# Reading a minibinder's interface with a SPOR domain-containing protein

The target is a SPOR domain-containing protein from Verrucomicrobiota, possibly a single domain of it. Its site is a helical surface mixing nonpolar, polar and charged side chains.

Target sequence: MLVAGLLWFGWKFYNYARTQVKKGDEPARVDYNAPAPGKLPGMPAHLEAELDEARRQGPQEILAFLARHRMEIQDPRLAEIQLDYVVLVGPGNRKEAKRMLDVVGARITPDSPVYQRYQALRKTYE

Starting binder, 63 residues: SPGVSVDELYKIADKYEDDKEGMKEALQEALGISKEEIDEIDKNLSSSNPKNLVYVIIYKKYY

Computed backbone of the complex, before any changes:
């Protein structure tokens, strides 16, 4: 029963994602530039290893990564990475955390998958 | 605020990739920022990609 339920949910999610792709006429581009499993859409999976290295090197390296790949990284994944940056810089640099929260807040709406996280961080660094 | 386009900064990054001191001079001239500010940013970066200096400046000045 649980295995059948997981397969049914997987099939349903696959069909939903496929129908949404039709809007942009991007079924081939989505397949080629699909996000990594379990990640929000907006960044191709092949960039994940480079992002992981940037995180290990420090928050400035995350900014460099985002600028370097600006044409390939879109919301909601972009906002998620920018909020990860806020978490890293916030304890040592409240002004920079607020600046990046302003950048994120200018683009997202209450229906964003990162909106609750954004609000929590906004309260932390208000 | 800056009078230089983001595209011009990306061109500086490409042009001076192998000339870090020339890159810093070009950034000072283009943006009117001090060498001290540029050096502070550069100090906190790894040396793996010299263009990262320009990329961080783009994110701090244009985003």
């Amino acid at each position: 029963m649980l295995v059948a339920g997981l397969l049914w949910f997987g099939w349903k999610f696959y069909n939903y994602a496929r129908t949404q792709v039709k809007k942009g006429d991007e079924p081939a581009r989505v397949d080629y530039n699909a996000p990594a499993p379990g990640k929000l859409p907006g960044m191709p999976a092949h960039l994940e290893a480079e992002l992981d290295e940037a995180r290990r090197q420090g928050p400035q390296e995350i900014l460099a990564f985002l600028a370097r790949h600006r044409m390939e990284i879109q919301d909601p994944r972009l906002a998620e990475i920018q909020l990860d940056y806020v978490v890293l810089v916030g304890p040592g640099n409240r002004k920079e955390a607020k600046r990046m929260l302003d950048v994120v807040g200018a683009r997202i709406t209450p229906d964003s998958p990162v909106y609750q996280r954004y609000q929590a961080l906004r309260k932390t660094y208000e | 605020s800056p009078g230089v386009s983001v595209d011009e900064l990306y061109k500086i990054a490409d042009k001076y990739e192998d000339d870090k001191e020339g890159m810093k001079e070009a950034l000072q001239e283009a943006l009117g920022i001090s060498k001290e500010e540029i050096d502070e940013i550069d100090k906190n970066l790894s040396s793996s990609n010299p263009k990262n200096l320009v990329y961080v400046i783009i994110y701090k000045k244009y985003y």

All structures and binding effects here are computed, not measured in a laboratory. Each mutant makes swaps in the reference, the best binder so far, initially the starting design.

## 1. Positions 10, 55 and 63

Binder Y10 touches target A67 and R70, binder Y55 rests on target A64, A67 and R68, and binder Y63's backbone hydrogen-bonds to target R99. Would Y to P at position 10, Y to G at 55 and Y to H at 63 change binding?

Prediction: Yes, it weakens. The binder docks differently, with P10 against target P91, G55 grazing that area and H63 free. Proline and glycine may destabilize their helices.

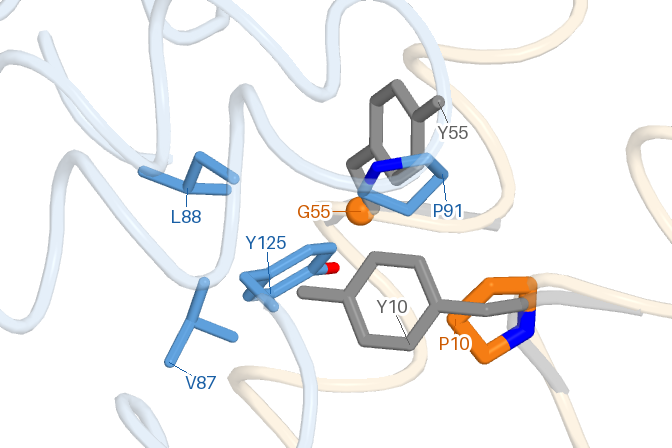
Y to G at 55 and Y to P at 10, with target V87, L88, P91 and Y125 (old side chains gray, new orange, target blue). Dashes in these pictures mark polar contacts in a single prediction; a bond that most other predictions lack is treated as absent in the text.

## 2. Position 41

Binder I41, in helix 3, has no lasting target contact. Is I to Y at position 41 a gain or a loss for binding?

Prediction: Seemingly a large gain, and this mutant becomes the reference. Y41 also lacks steady contact, although binder K60 now leans on target L63 and E96. The effect may be indirect.

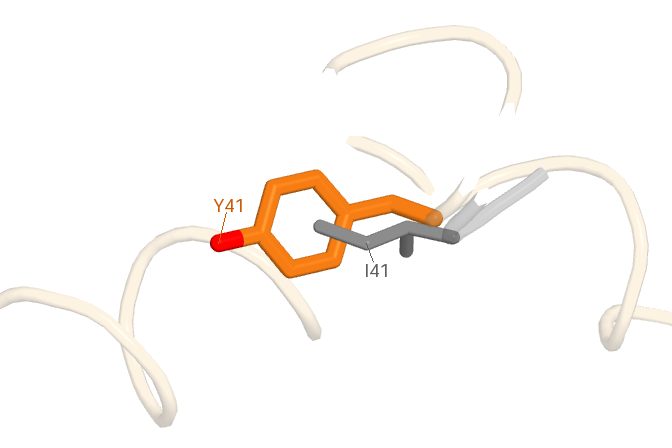
I to Y at 41, with no target residue near enough to draw.

## 3. Position 46

Binder loop residue S46 hydrogen-bonds to target Q57 and E61. With S to D at position 46, is binding tightened or loosened?

Prediction: Loosened, by the look of it. D46 still bonds to target Q57, but only its backbone bonds to E61. The two negative side chains probably repel.

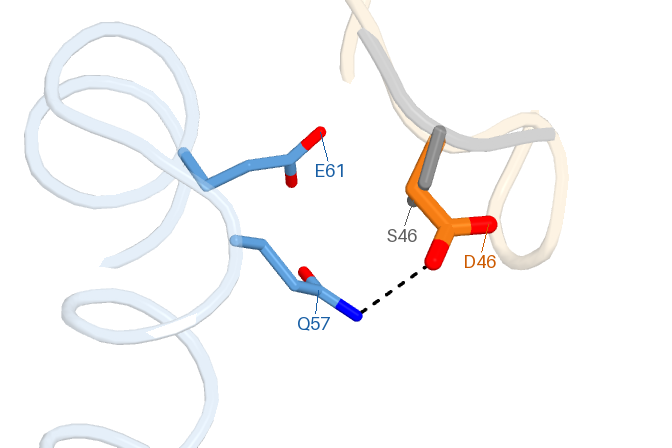
S to D at 46, with target Q57 and E61.

## 4. Positions 44, 46 and 56

Binder N44 grazes target Q60, binder S46 bonds to target Q57 and E61, and binder V56 sits against target Q60 and A64. Do N to G at position 44, S to D at 46 and V to S at 56 reduce binding?

Prediction: Yes, sharply. No reliable bound arrangement emerges. D46, unfavorable alone, probably contributes.

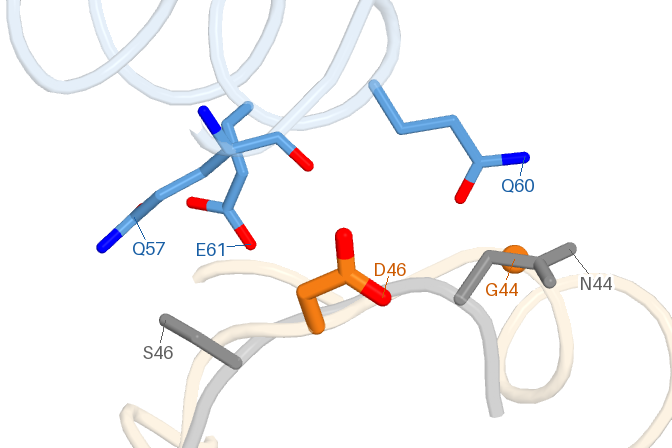
S to D at 46 and N to G at 44, with target Q57, Q60 and E61.

## 5. Positions 44, 49 and 63

Binder N44 and N49 brush target Q60 and R68 respectively, while binder Y63 meets target R99 and V103. Any binding benefit from N to W at positions 44 and 49, plus Y to E at 63?

Prediction: None; they are a major liability. The binder relocates, its tryptophans meeting target L40, P113, N33 and Q74, and its E63 meeting target P37 and G38. The bulky rings may favor another surface.

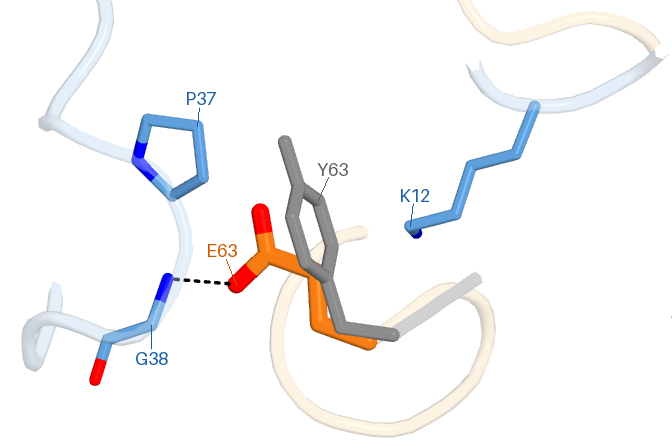
Y to E at 63, with target K12, P37 and G38.

## 6. Positions 52 and 63

Binder N52, in helix 4, hydrogen-bonds to target E61 and R68; binder Y63 contacts target R99 and V103. Would N to D at position 52 and Y to Q at 63 alter binding?

Prediction: Yes, it becomes much weaker. The binder shifts, neither new residue holds a contact, and binder K60 loses its salt bridge to target E96. Either swap, or both, could be responsible.

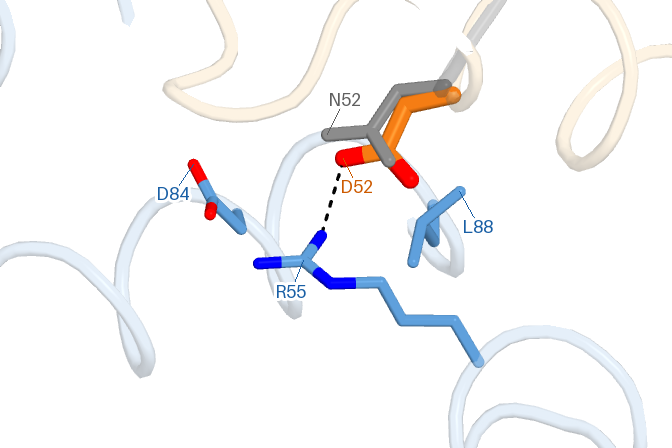
N to D at 52, with target R55, D84 and L88.

## 7. Positions 56 and 63

Binder V56 lies against target Q60 and A64, and binder Y63 against target V103. Are V to L at position 56 and Y to W at 63 a gain or a loss?

Prediction: Seemingly a loss. L56 meets target Q60 and L63, while W63 lies on target A67 and R70. The larger side chains may fit less comfortably.

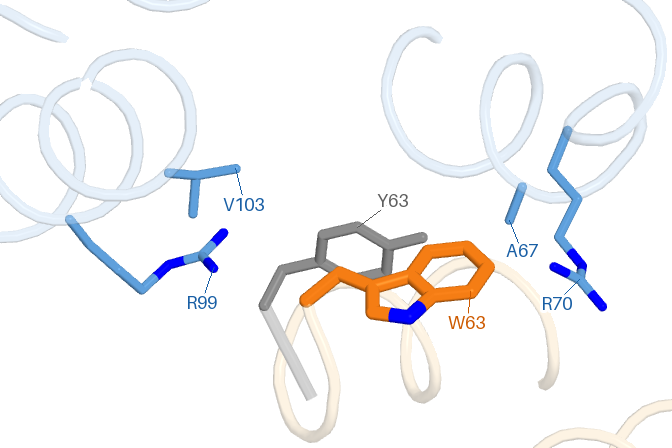
Y to W at 63, with target A67, R70, R99 and V103.

## 8. Positions 46, 52 and 59

Binder S46 and N52 both bond to target E61. Binder Y59 nestles among target L63, L66, A67 and M100, hydrogen-bonding to Q82. With S to L at position 46, N to L at 52 and Y to F at 59, is binding tightened or loosened?

Prediction: Greatly loosened, it appears. The binder's placement becomes uncertain. Each swap removes a hydrogen-bonding group, plausibly a cumulative cost.

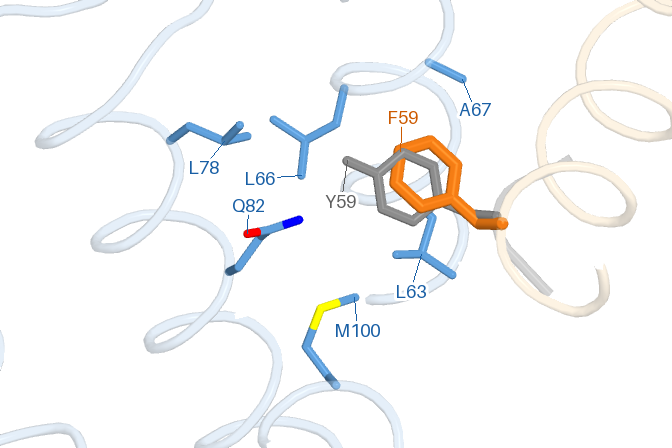
Y to F at 59, with target L63, L66, A67, L78, Q82 and M100.

## 9. Position 44

Binder N44, in helix 3, only skims target Q60. Does N to G at position 44 reduce binding?

Prediction: Yes, it does. G44 skims target Q60 and E61, and binder K60 loses its salt bridge to target E96. Glycine's flexibility may reposition neighbors, at a cost that could depend on which residues they are.

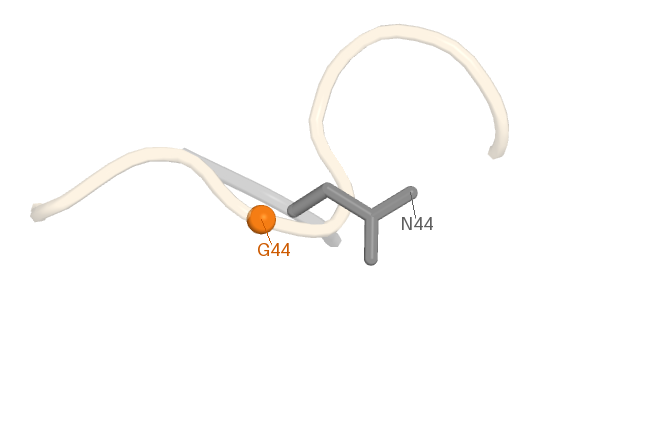
N to G at 44, with no target residue near enough to draw.

## 10. Positions 46, 49 and 59

Binder S46 bonds to target Q57 and E61, binder N49 brushes target R68, and binder Y59 covers the patch around target L66. Any benefit from S to A at position 46, N to S at 49 and Y to V at 59?

Prediction: None; binding suffers badly. No dependable docking appears. Alanine lacks serine's hydroxyl, and valine is probably too short to replace the ring.

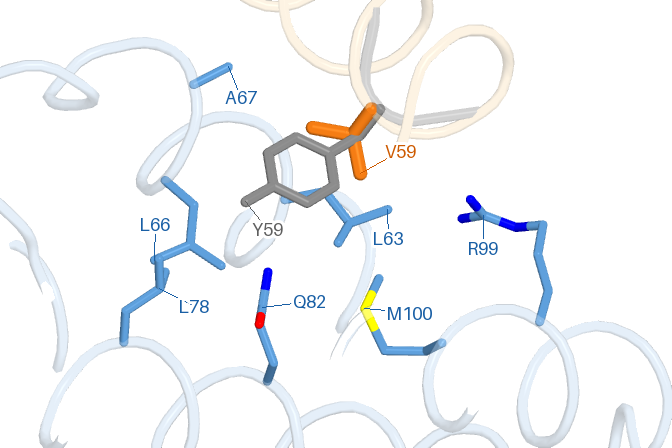
Y to V at 59, with target L63, L66, A67, Q82 and M100 among the residues drawn.

## 11. Positions 44, 59 and 60

Binder N44 grazes target Q60, binder Y59 occupies the nonpolar patch, and binder K60 pairs with target E96. Would N to S at position 44, Y to R at 59 and K to H at 60 change binding?

Prediction: Yes, it is far weaker. The complex has no convincing geometry. Arginine may be ill suited to a greasy patch beside target R99, though its effect is not isolated.

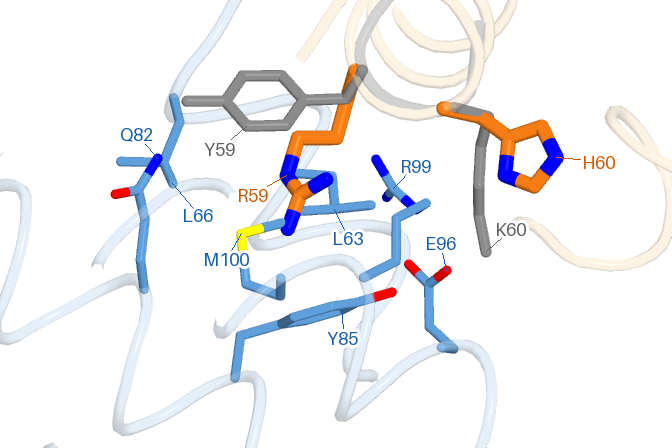
Y to R at 59 and K to H at 60, with target residues including L63, Q82, E96 and R99.

## 12. Position 55

Binder Y55, in helix 4, spans target A64, A67 and R68. Is Y to L at position 55 a gain or a loss?

Prediction: Seemingly a heavy loss. L55 touches the same residues, but binder Y10 leaves target A67 and binder K60 leaves target E96. The broad ring may set how the binder sits.

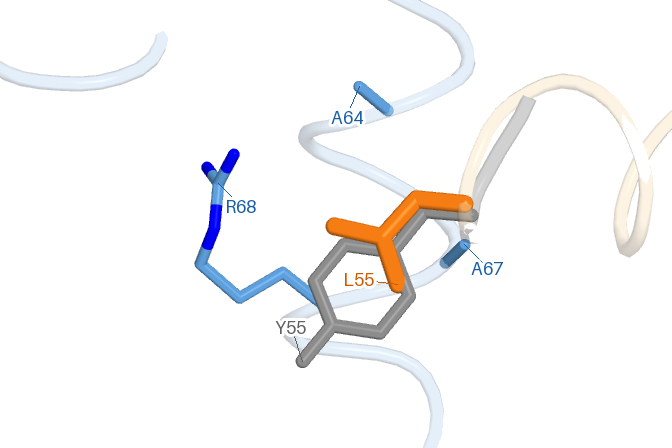
Y to L at 55, with target A64, A67 and R68.

## 13. Position 7

Binder D7, in helix 1, lightly contacts target R70. With D to F at position 7, is binding tightened or loosened?

Prediction: Apparently loosened. F7 finds no steady partner, and binder Y63 parts from target V103. Lost charge attraction to target R70 may be the reason.

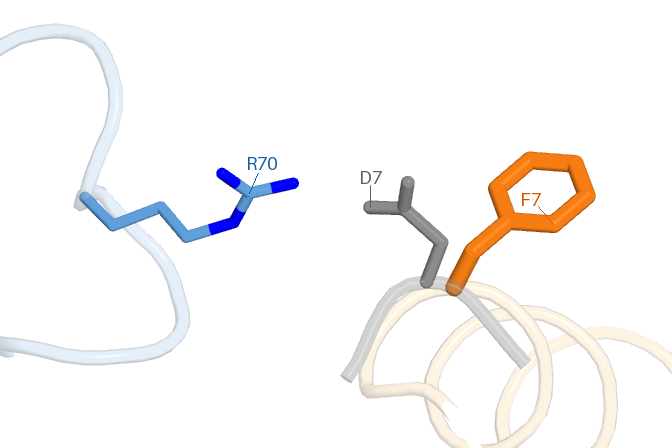
D to F at 7, with target R70.

## 14. Positions 44, 56 and 60

Binder N44 skims target Q60, binder V56 touches target Q60 and A64, and binder K60 meets target L63 and E96. Do N to G at position 44, V to S at 56 and K to F at 60 reduce binding?

Prediction: No, they increase it, and all three enter the reference. G44 remains peripheral, S56 hydrogen-bonds to target Q60, and F60 lies against target Q60, L63 and E96. Binder Y41's backbone also bonds to target Q60. These contacts may outweigh the lost salt bridge. Since G44 alone hurts, the benefit probably involves S56, F60 or both.

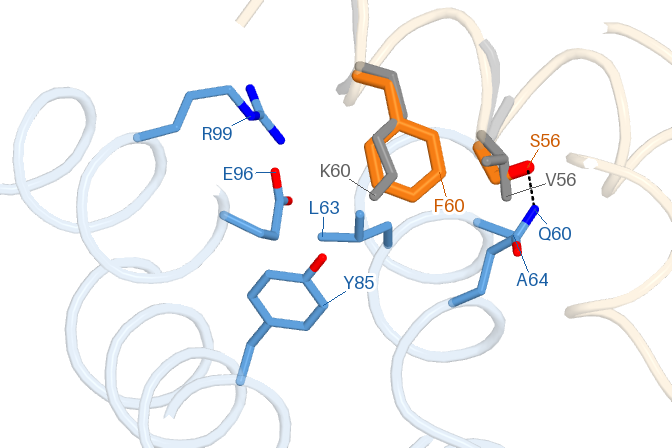
K to F at 60 and V to S at 56, with target Q60, L63, A64, Y85, E96 and R99.

## 15. Positions 10 and 52

Binder Y10 contacts target A67 and R70; binder N52 bonds to target E61 and R68. Any benefit from Y to E at position 10 and N to D at 52?

Prediction: Yes, a benefit, and both join the reference. E10 forms a salt bridge with target R70, and D52 with target R68, so matching charges probably helps. D52 also appears in mutant 6, whose loss may therefore reflect Q63 or the different background.

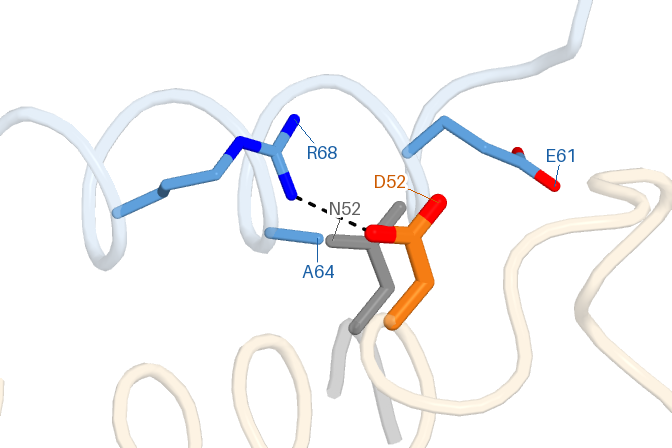
N to D at 52, with target E61, A64 and R68.

## 16. Position 63

Binder Y63 now rests on target R70, its backbone bonded to target R99. Would Y to W at position 63 affect binding?

Prediction: Yes, it weakens greatly. W63 keeps both contacts, while binder S56 parts from target A64. These contacts do not explain so large a drop.

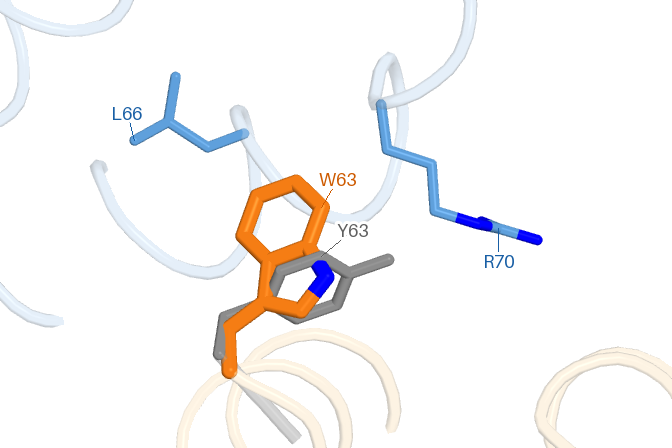
Y to W at 63, with target L66 and R70.

## What this target wants

The best design is mutant 15, predicted to bind far better than the start, with a confidently modelled interface. It carries E10, Y41, G44, D52, S56 and F60.

Final sequence: SPGVSVDELEKIADKYEDDKEGMKEALQEALGISKEEIDEYDKGLSSSNPKDLVYSIIYFKYY

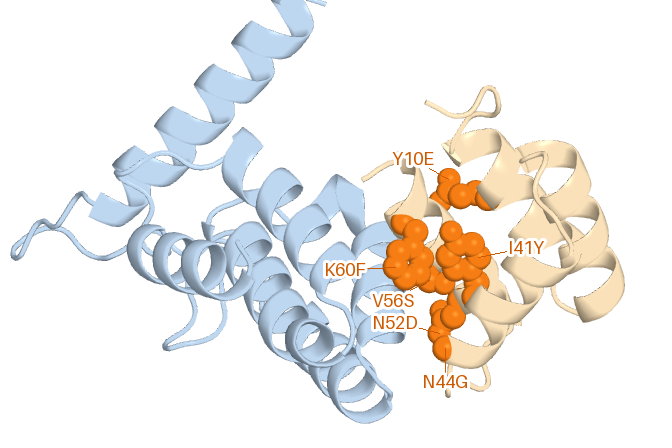
The final complex, target pale blue and binder pale orange, with side chains that differ from the start as orange spheres.

The predictions favor an interface centered on binder helix 4, with Y55 across target A64, A67 and R68, and Y59 on the nonpolar patch, bonding to target Q82. Small, polar S56 and aromatic F60 on the binder suit the area around target Q60, though they are favored only as part of a combination.

Around this core, they favor acidic side chains at binder positions 7, 10 and 52, facing target R70 and R68, and serine at 46 beside target Q57 and E61. Tyrosine is preferred at binder positions 41 and 63, for less clear reasons.

They disfavor aspartate at binder position 46, leucine at 55, phenylalanine at 7, tryptophan at 63 and glycine at 44 on its own. Every mutant replacing binder Y59 also fares much worse, though always alongside other swaps.